The target was a bacterial DUF4258 domain-containing protein, possibly a single domain of it. Its site was a mostly helical surface bordered by loops and a strand, and the binder was a nanobody. All structures and binding effects here were inferred by computation, not observed.

Target sequence: MKAPKLGRQELLNRVSLALTTGEYRILPHARQRCSERDVSLPDIEVVLEQGHHVPRRDRYDERLFNWSYCFEGQSVDGMPLRVIVAFEGWMLVVTVVRLGGGLEG

Starting nanobody: QVQLQESGGGSVQAGGSLKLSCAASGRTSSLFSMGWFRQAPGQDREFVATILRSGNAVYADSVKGRFTISRDNAKNTGYLQMNSLKPEDTAVYYCAARLLGSSELGPRGLYWGQGTQVTVSS

This is the structural model for those sequences.
Amino acid sequence: MKAPKLGRQELLNRVSLALTTGEYRILPHARQRCSERDVSLPDIEVVLEQGHHVPRRDRYDERLFNWSYCFEGQSVDGMPLRVIVAFEGWMLVVTVVRLGGGLEG
Amino acid sequence: QVQLQESGGGSVQAGGSLKLSCAASGRTSSLFSMGWFRQAPGQDREFVATILRSGNAVYADSVKGRFTISRDNAKNTGYLQMNSLKPEDTAVYYCAARLLGSSELGPRGLYWGQGTQVTVSS
Repeated sequence: MKAPKLGRQELLNRVSLALTTGEYRILPHARQRCSERDVSLPDIEVVLEQGHHVPRRDRYDERLFNWSYCFEGQSVDGMPLRVIVAFEGWMLVVTVVRLGGGLEG
Repeated sequence: QVQLQESGGGSVQAGGSLKLSCAASGRTSSLFSMGWFRQAPGQDREFVATILRSGNAVYADSVKGRFTISRDNAKNTGYLQMNSLKPEDTAVYYCAARLLGSSELGPRGLYWGQGTQVTVSS
């Protein structure tokens, strides 16, 4: 049986708490994406604070044995981003995607 | 680089109210989150409430409905209104804060106040 998916309110609470305490890490894949797309730590934090949960993109991650959760919003400078998070004690930033039609980036 | 000063603690009878303040000074331009934790003697420090710059707030179950966190971003000050106080709320209350973009430090990136005592007698 898979780990249960967090309800929306519990998800939002855990994200807000992690942003407060700093109990989160950016995983290597997400770090590489940030470097490639010129995405900073403040950009990720603003999207998680001010963006919106996209439930249809939540996925069970077999490597983490837990759910990942999708947030979308704009960076500090208005760049549309998708931030995928999961939880293993701490919040994990699993990947970051720069959004935009036709942009290579 | 950020200093936090709590105020508003003291003694009150059960059922009473107190309002704590936490004034941040120093390099506050990127002040992101503010929160309150508490610690009773011989116990671990426990989360009470947090509020992000956007106004999003989270509360521990034990205080939900009785405590209200708020902040004045212009004054770099956070507040904790504590109503319907119980003896179990007796603790040292610590203000904590984080700056935007400091996530790689984890918990070590938190700034802490010195604490303010709250005592609730029956």

Numbering runs sequentially along each chain, not by an antibody scheme. At the start, CDR1 and CDR2 gathered around target L19, T20 and E49, while CDR3 reached the T21–Y24 stretch and the helix carrying E45. Each trial was made on the incumbent, the best design up to that point.

Trial 1 combined F32Y and G106S, and predicted affinity fell. In CDR1, F32 had rested against target L19, E45 and E49. Tyrosine hydrogen-bonded to E49 but left E45, and binder R53 lost its backbone bond to E49. Position 106 in CDR3 stayed marginal, though neither change was tested alone.

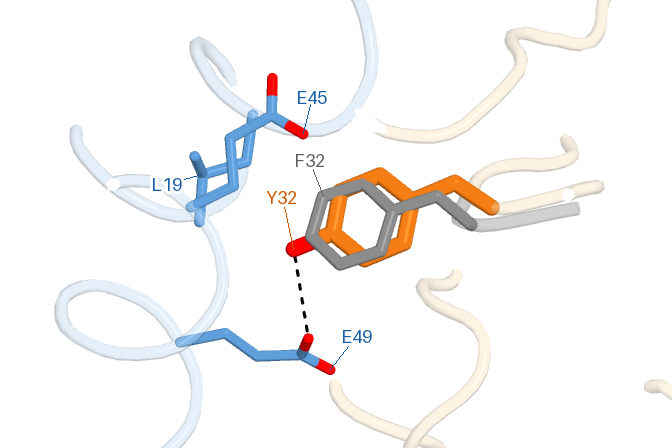
F32Y beside target L19, E45 and E49, with the old side chain gray, the new one orange and target residues blue. Dashes in these pictures mark polar contacts in a single prediction; the text follows the consensus of the predictions, so the two can differ.

Trial 2 made R98Y in CDR3, and the design was much less likely to bind, by the model. Arginine had hydrogen-bonded to the backbone of target T20 and lain against G22. The variant could not be placed reliably, perhaps because a rigid ring cannot follow arginine's path to that backbone.

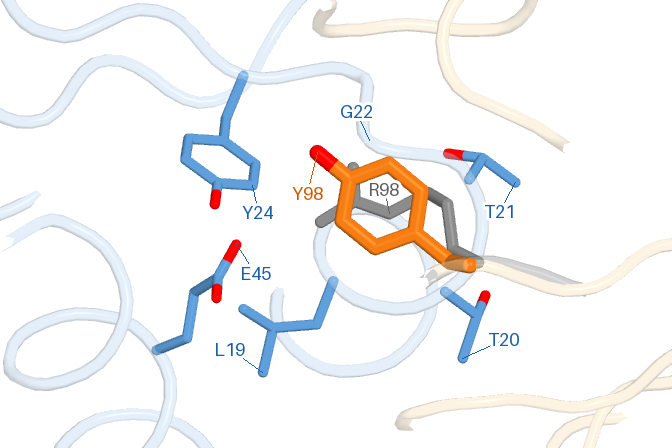
R98Y with target L19, T20, T21, G22, Y24 and E45.

Trial 3 paired N56P in CDR2 with G101R in CDR3, which lowered predicted affinity. R101 kept the backbone bond to target E45 and added bonds to the backbones of G22 and Y24. Proline, however, cannot donate the hydrogen bond N56 had made to the target's E49 backbone, and binder R53 also lost its bond to E49. Those losses may have outweighed the gains.

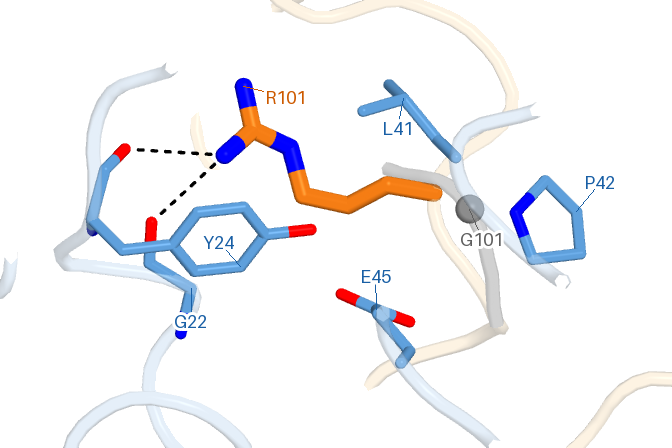
G101R with target G22, Y24, L41, P42 and E45.

Trial 4, L100Q in CDR3, left predicted affinity about level, so the incumbent stayed. Leucine had touched target P42, E45 and V46, whereas glutamine reached only P42. Binder L105 took over from P107 against target W90. Leucine's wider contact was apparently dispensable here.

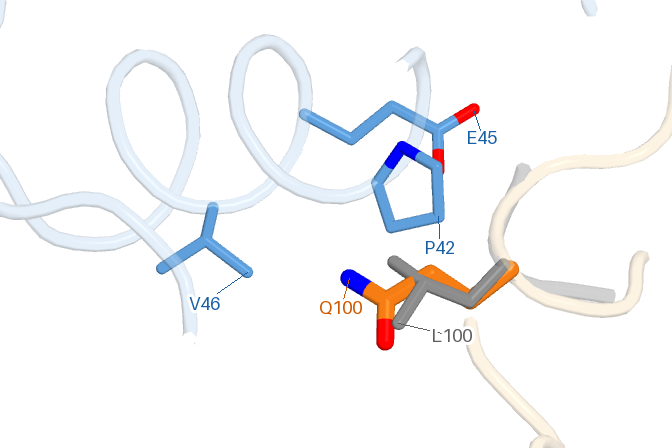
L100Q near target P42, E45 and V46.

With L52I and L100G in trial 5, predicted affinity fell sharply. L52 in CDR2 had sat among target S16, L19 and E49, and the variant had no dependable binding geometry. Isoleucine's branch near the backbone may have fitted poorly, or glycine may have loosened CDR3.

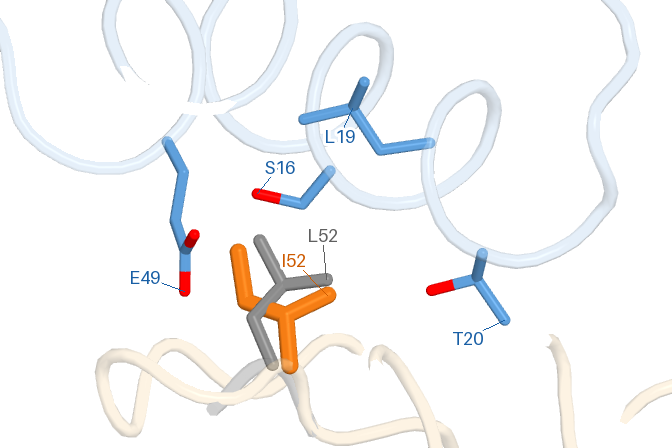
L52I among target S16, L19, T20 and E49.

Trial 6 introduced N56Y and V58N in CDR2, and predicted affinity rose. Y56 gave up the bond to the target's E49 backbone, instead hydrogen-bonding to Q9 and N13 and laying its ring against L12 and S16. N58 kept valine's contact with target N13 and added a bond to its backbone. Both seemed suited to this partly polar helix face, and they were carried forward together.

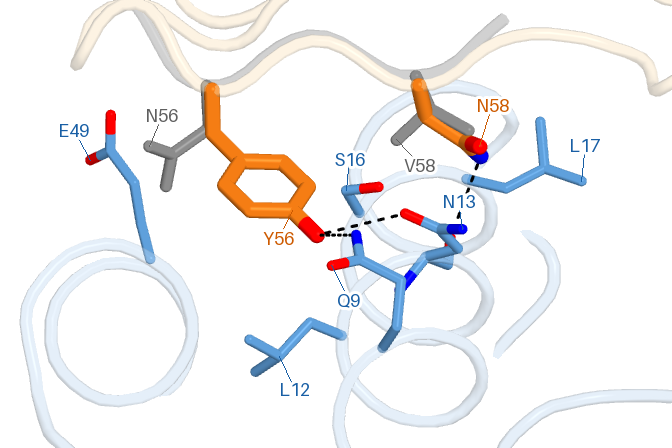
N56Y and V58N with target Q9, L12, N13, S16, L17 and E49.

Trial 7 made F32L, and the design was more likely to bind, by the model. Leucine met the same target residues as phenylalanine, L19, E45 and E49, while binder L100 left target P42. The contacts do not explain the gain, though a smaller, more flexible side chain may have fitted more easily. L32 joined the incumbent.

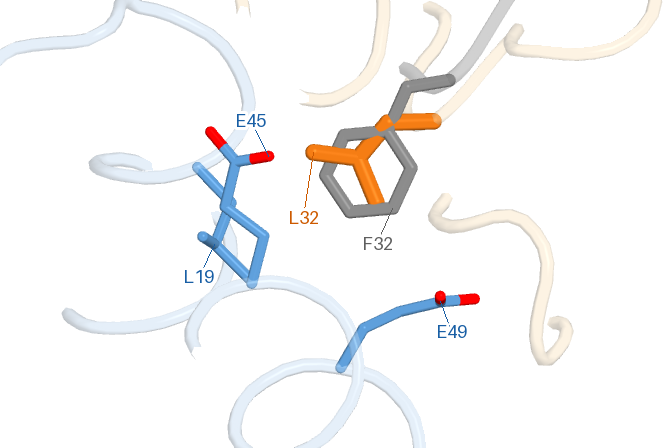
F32L against target L19, E45 and E49.

In trial 8, L100R and G101H sent predicted affinity steeply down. R100 traded contact with target E45 and V46 for a salt bridge to E49, while the incumbent's bridge from binder R53 to E49 disappeared. H101 touched target L41 and P42 but lacked glycine's backbone bond to E45. The arginines may have competed for the same carboxylate.

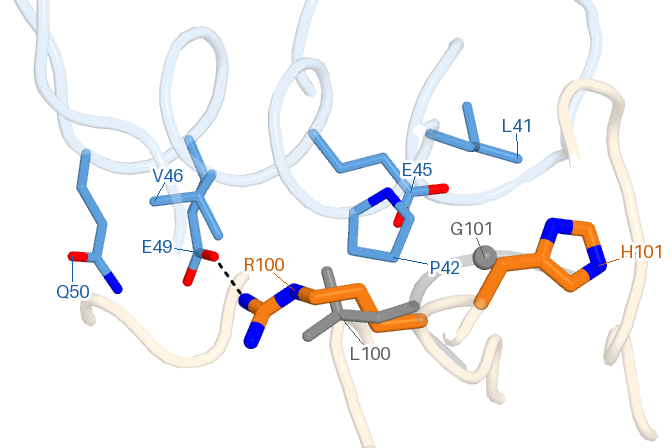
L100R and G101H with target L41, P42, E45, V46, E49 and Q50.

Trial 9 combined N58D and L110F, leaving the design far less likely to bind, by the model. In the incumbent, N58 bonded to target S16 and the N13 backbone, but aspartate only touched L17. It lacks the amide's hydrogen-bond donor, a plausible cause. F110 in CDR3 kept leucine's contact with target T21, while binder R53 and S54 lost their backbone bonds to E49.

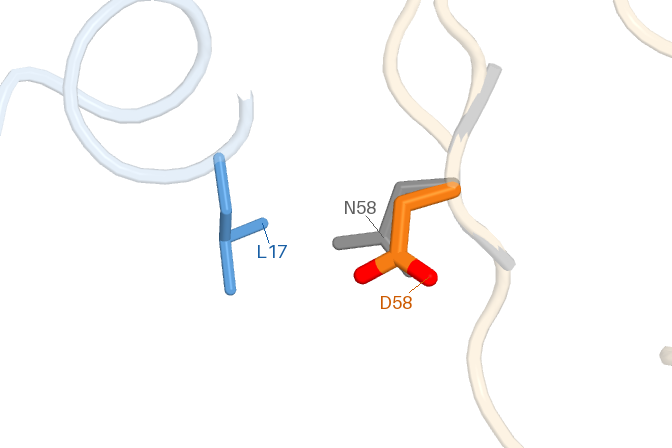
N58D near target L17, with the old binder laid onto the new pose.

Trial 10 tested N58L with G106P, and predicted affinity fell. L58 lay against target L17, unable to reproduce the amide's hydrogen bonds. G106 had formed a backbone-to-backbone bond with target G22 in the incumbent, whereas proline, rigid and without an NH, held no lasting contact. Either loss could have mattered.

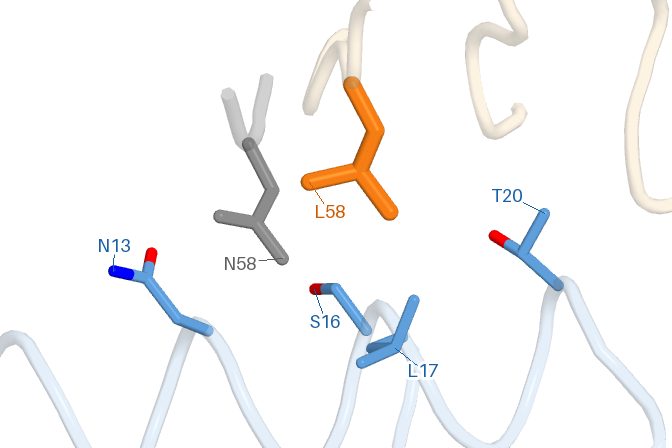
N58L beside target N13, S16, L17 and T20.

Trial 11, L52N with L105F, brought a large fall in predicted affinity. In CDR3, F105 extended leucine's contact with target Y24 to L41 and W90. N52 retained target E49 but lost S16 and L19, and binder R98 let go of T20. Extra aromatic contact apparently could not make up for those losses.

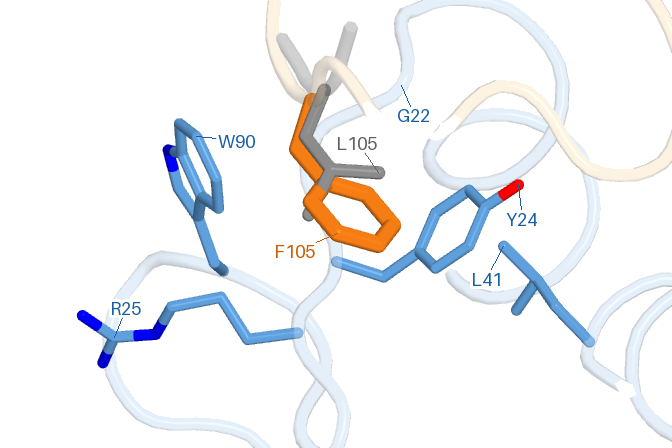
L105F with target G22, Y24, R25, L41 and W90.

Trial 12 made R53K in CDR2 and the reversion N58V, and predicted affinity dropped heavily. R53 had held target E49 through a salt bridge and a backbone bond, but lysine only grazed it despite having the same charge. Valine touched target N13 and L17 without hydrogen bonding, so both changes removed polar links.

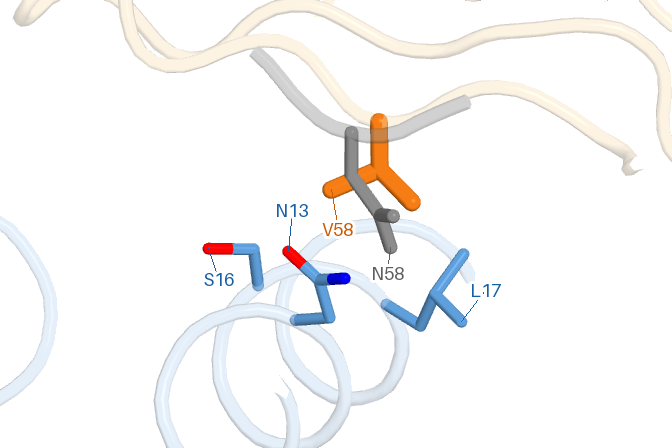
N58V near target N13, S16 and L17.

Trial 13 tested R53L alone, and the design was much less likely to bind, by the model. The backbone bond to target E49 survived, and only the salt bridge was lost. This was direct support for the inference that the charge pair mattered.

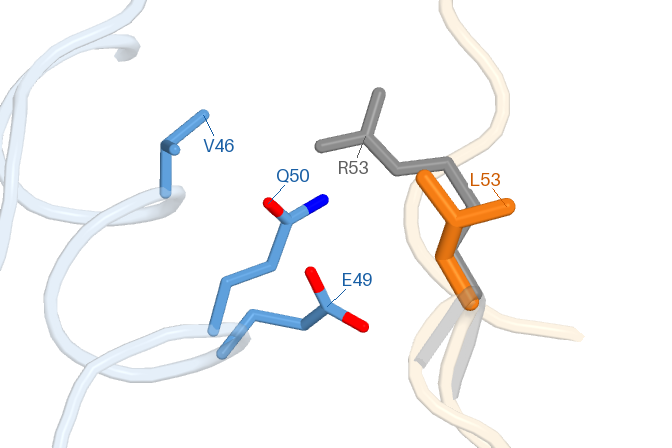
R53L beside target V46, E49 and Q50.

In trial 14, R53Y and S102T lowered predicted affinity greatly. Uncharged Y53 scarcely reached target E49, and binder G106 lost its bond to G22. In CDR3, T102 brushed target L41 and E45 just as serine had, making position 53 the likelier cause.

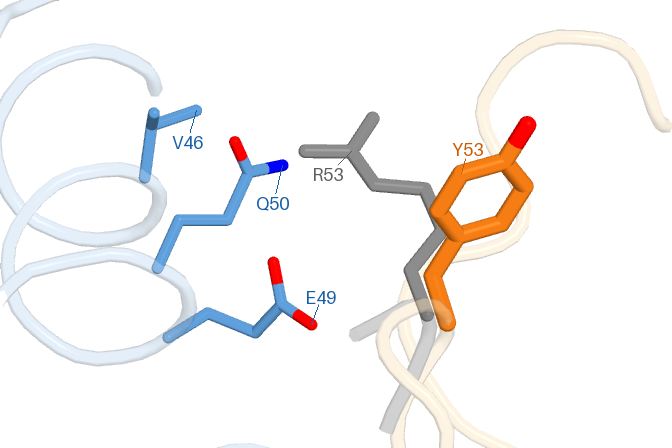
R53Y beside target V46, E49 and Q50.

Trial 15 paired R53L with G106H, and predicted affinity fell. L53 lay against target E49 and Q50 without a salt bridge, and H106 lost glycine's bond to G22. Binder S33 gained hydrogen bonds to target E49 and the L19 backbone, which may explain why the fall was smaller than with R53L alone.

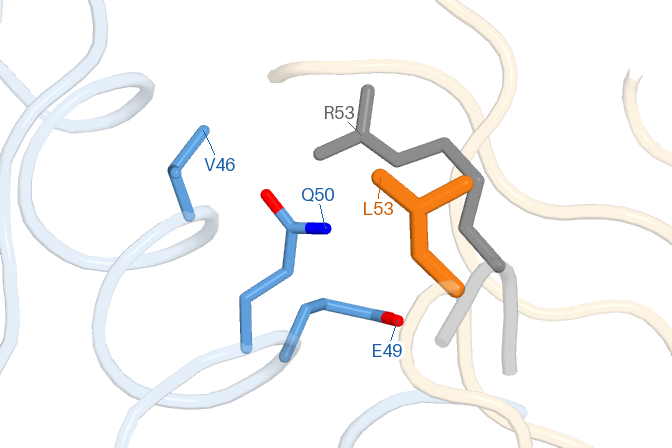
R53L with target V46, E49 and Q50.

Trial 16 combined R53K and L100G, making the design less likely to bind, by the model. Lysine kept the backbone bond to target E49 but again formed no salt bridge, suggesting that arginine's reach or forked head counted as well as its charge. G100 left target V46 and only skimmed E45.

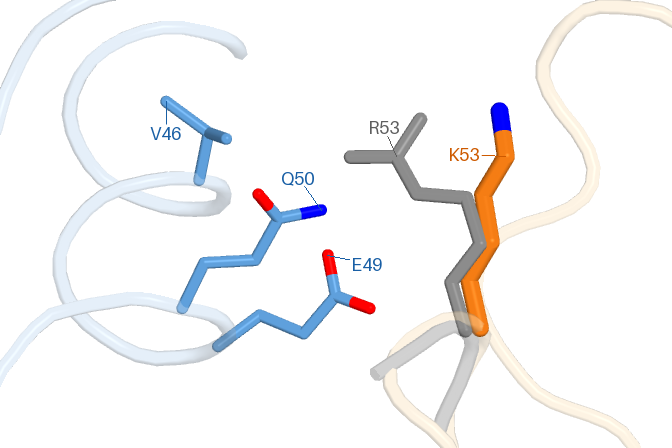
R53K near target V46, E49 and Q50.

With S33Y in CDR1 and S54V in CDR2, trial 17 saw predicted affinity fall sharply. S33 had hydrogen-bonded to target T20, and S54 had held E49 through its backbone. No trustworthy complex emerged, possibly because these close-set positions lacked room for more bulk.

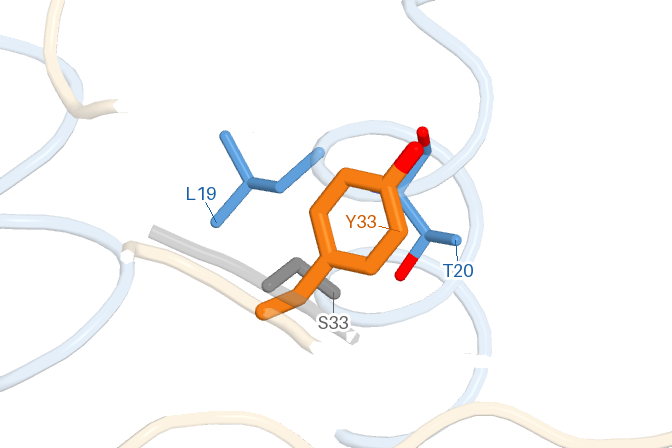
S33Y next to target L19 and T20.

Trial 18 made N58T and L110F, and the design was far less likely to bind, by the model. The shorter threonine still bonded to target S16 but lost N13. F110 covered target T20 as well as T21, while binder S33 lost its bond to T20. Both trials containing L110F fared badly, but both also replaced N58, so the ring's own effect remained unclear.

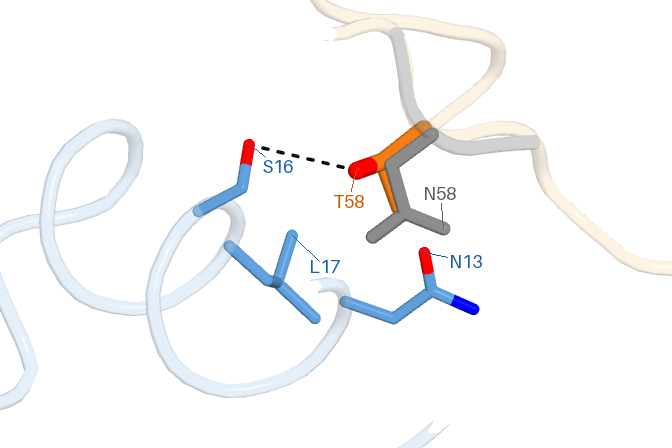
N58T beside target N13, S16 and L17.

Trial 19 introduced L105T and L110M in CDR3, and predicted affinity rose. Position 105 moved from target Y24 to W90, and methionine spanned T20 and T21 where leucine had met only T21. Binder R98 lost its bonds to the backbones of those threonines but settled against T21. A flexible, unbranched side chain may have suited this surface, though the changes were not separated. Both were kept.

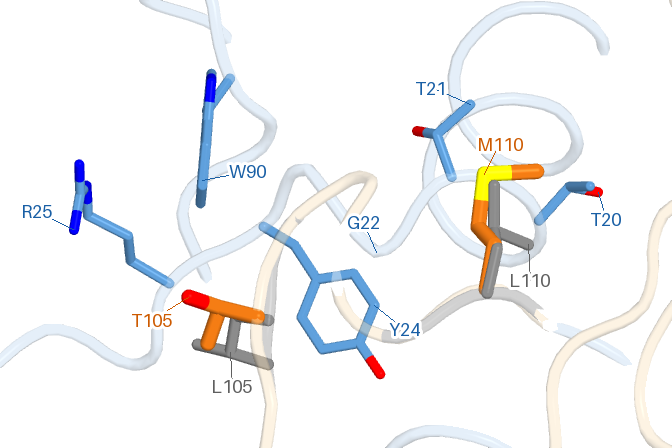
L105T and L110M with target T20, T21, G22, Y24, R25 and W90.

That incumbent was the best design overall. It carried F32L, N56Y, V58N, L105T and L110M, had a confidently predicted interface, and was far more likely to bind than the starting nanobody, by the model.

Final sequence: QVQLQESGGGSVQAGGSLKLSCAASGRTSSLLSMGWFRQAPGQDREFVATILRSGYANYADSVKGRFTISRDNAKNTGYLQMNSLKPEDTAVYYCAARLLGSSETGPRGMYWGQGTQVTVSS

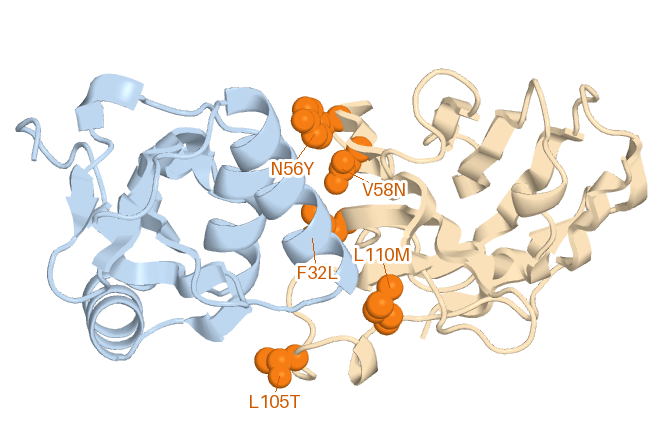
The whole final complex, with the target pale blue, the binder pale orange and side chains that differ from the start as orange spheres.

Against this target, the predictions favor a binder that grips E49 with an arginine at position 53, backed by backbone hydrogen bonds from 53 and 54. Nearby, they favor leucines at binder 32 and 52 against target L19. Along the target's Q9–S16 helix, they prefer tyrosine at 56 together with asparagine at 58, combining ring contact with neutral hydrogen bonding. Around target T20–G22, the favored binder has a small S33, a long R98 and a flexible M110, the last accompanied by T105 against target W90. Glycines at binder 101 and 106 supply backbone bonds to target E45 and G22.

The predictions argue most clearly against replacing R53 or putting tyrosine at 98. Evidence from paired changes also discourages replacing L52 or N58, enlarging 33 and 54, disturbing those glycines, or adding a rival arginine at 100, although glutamine was tolerated there. New contacts often failed to raise predicted affinity when the hold on target E49 weakened.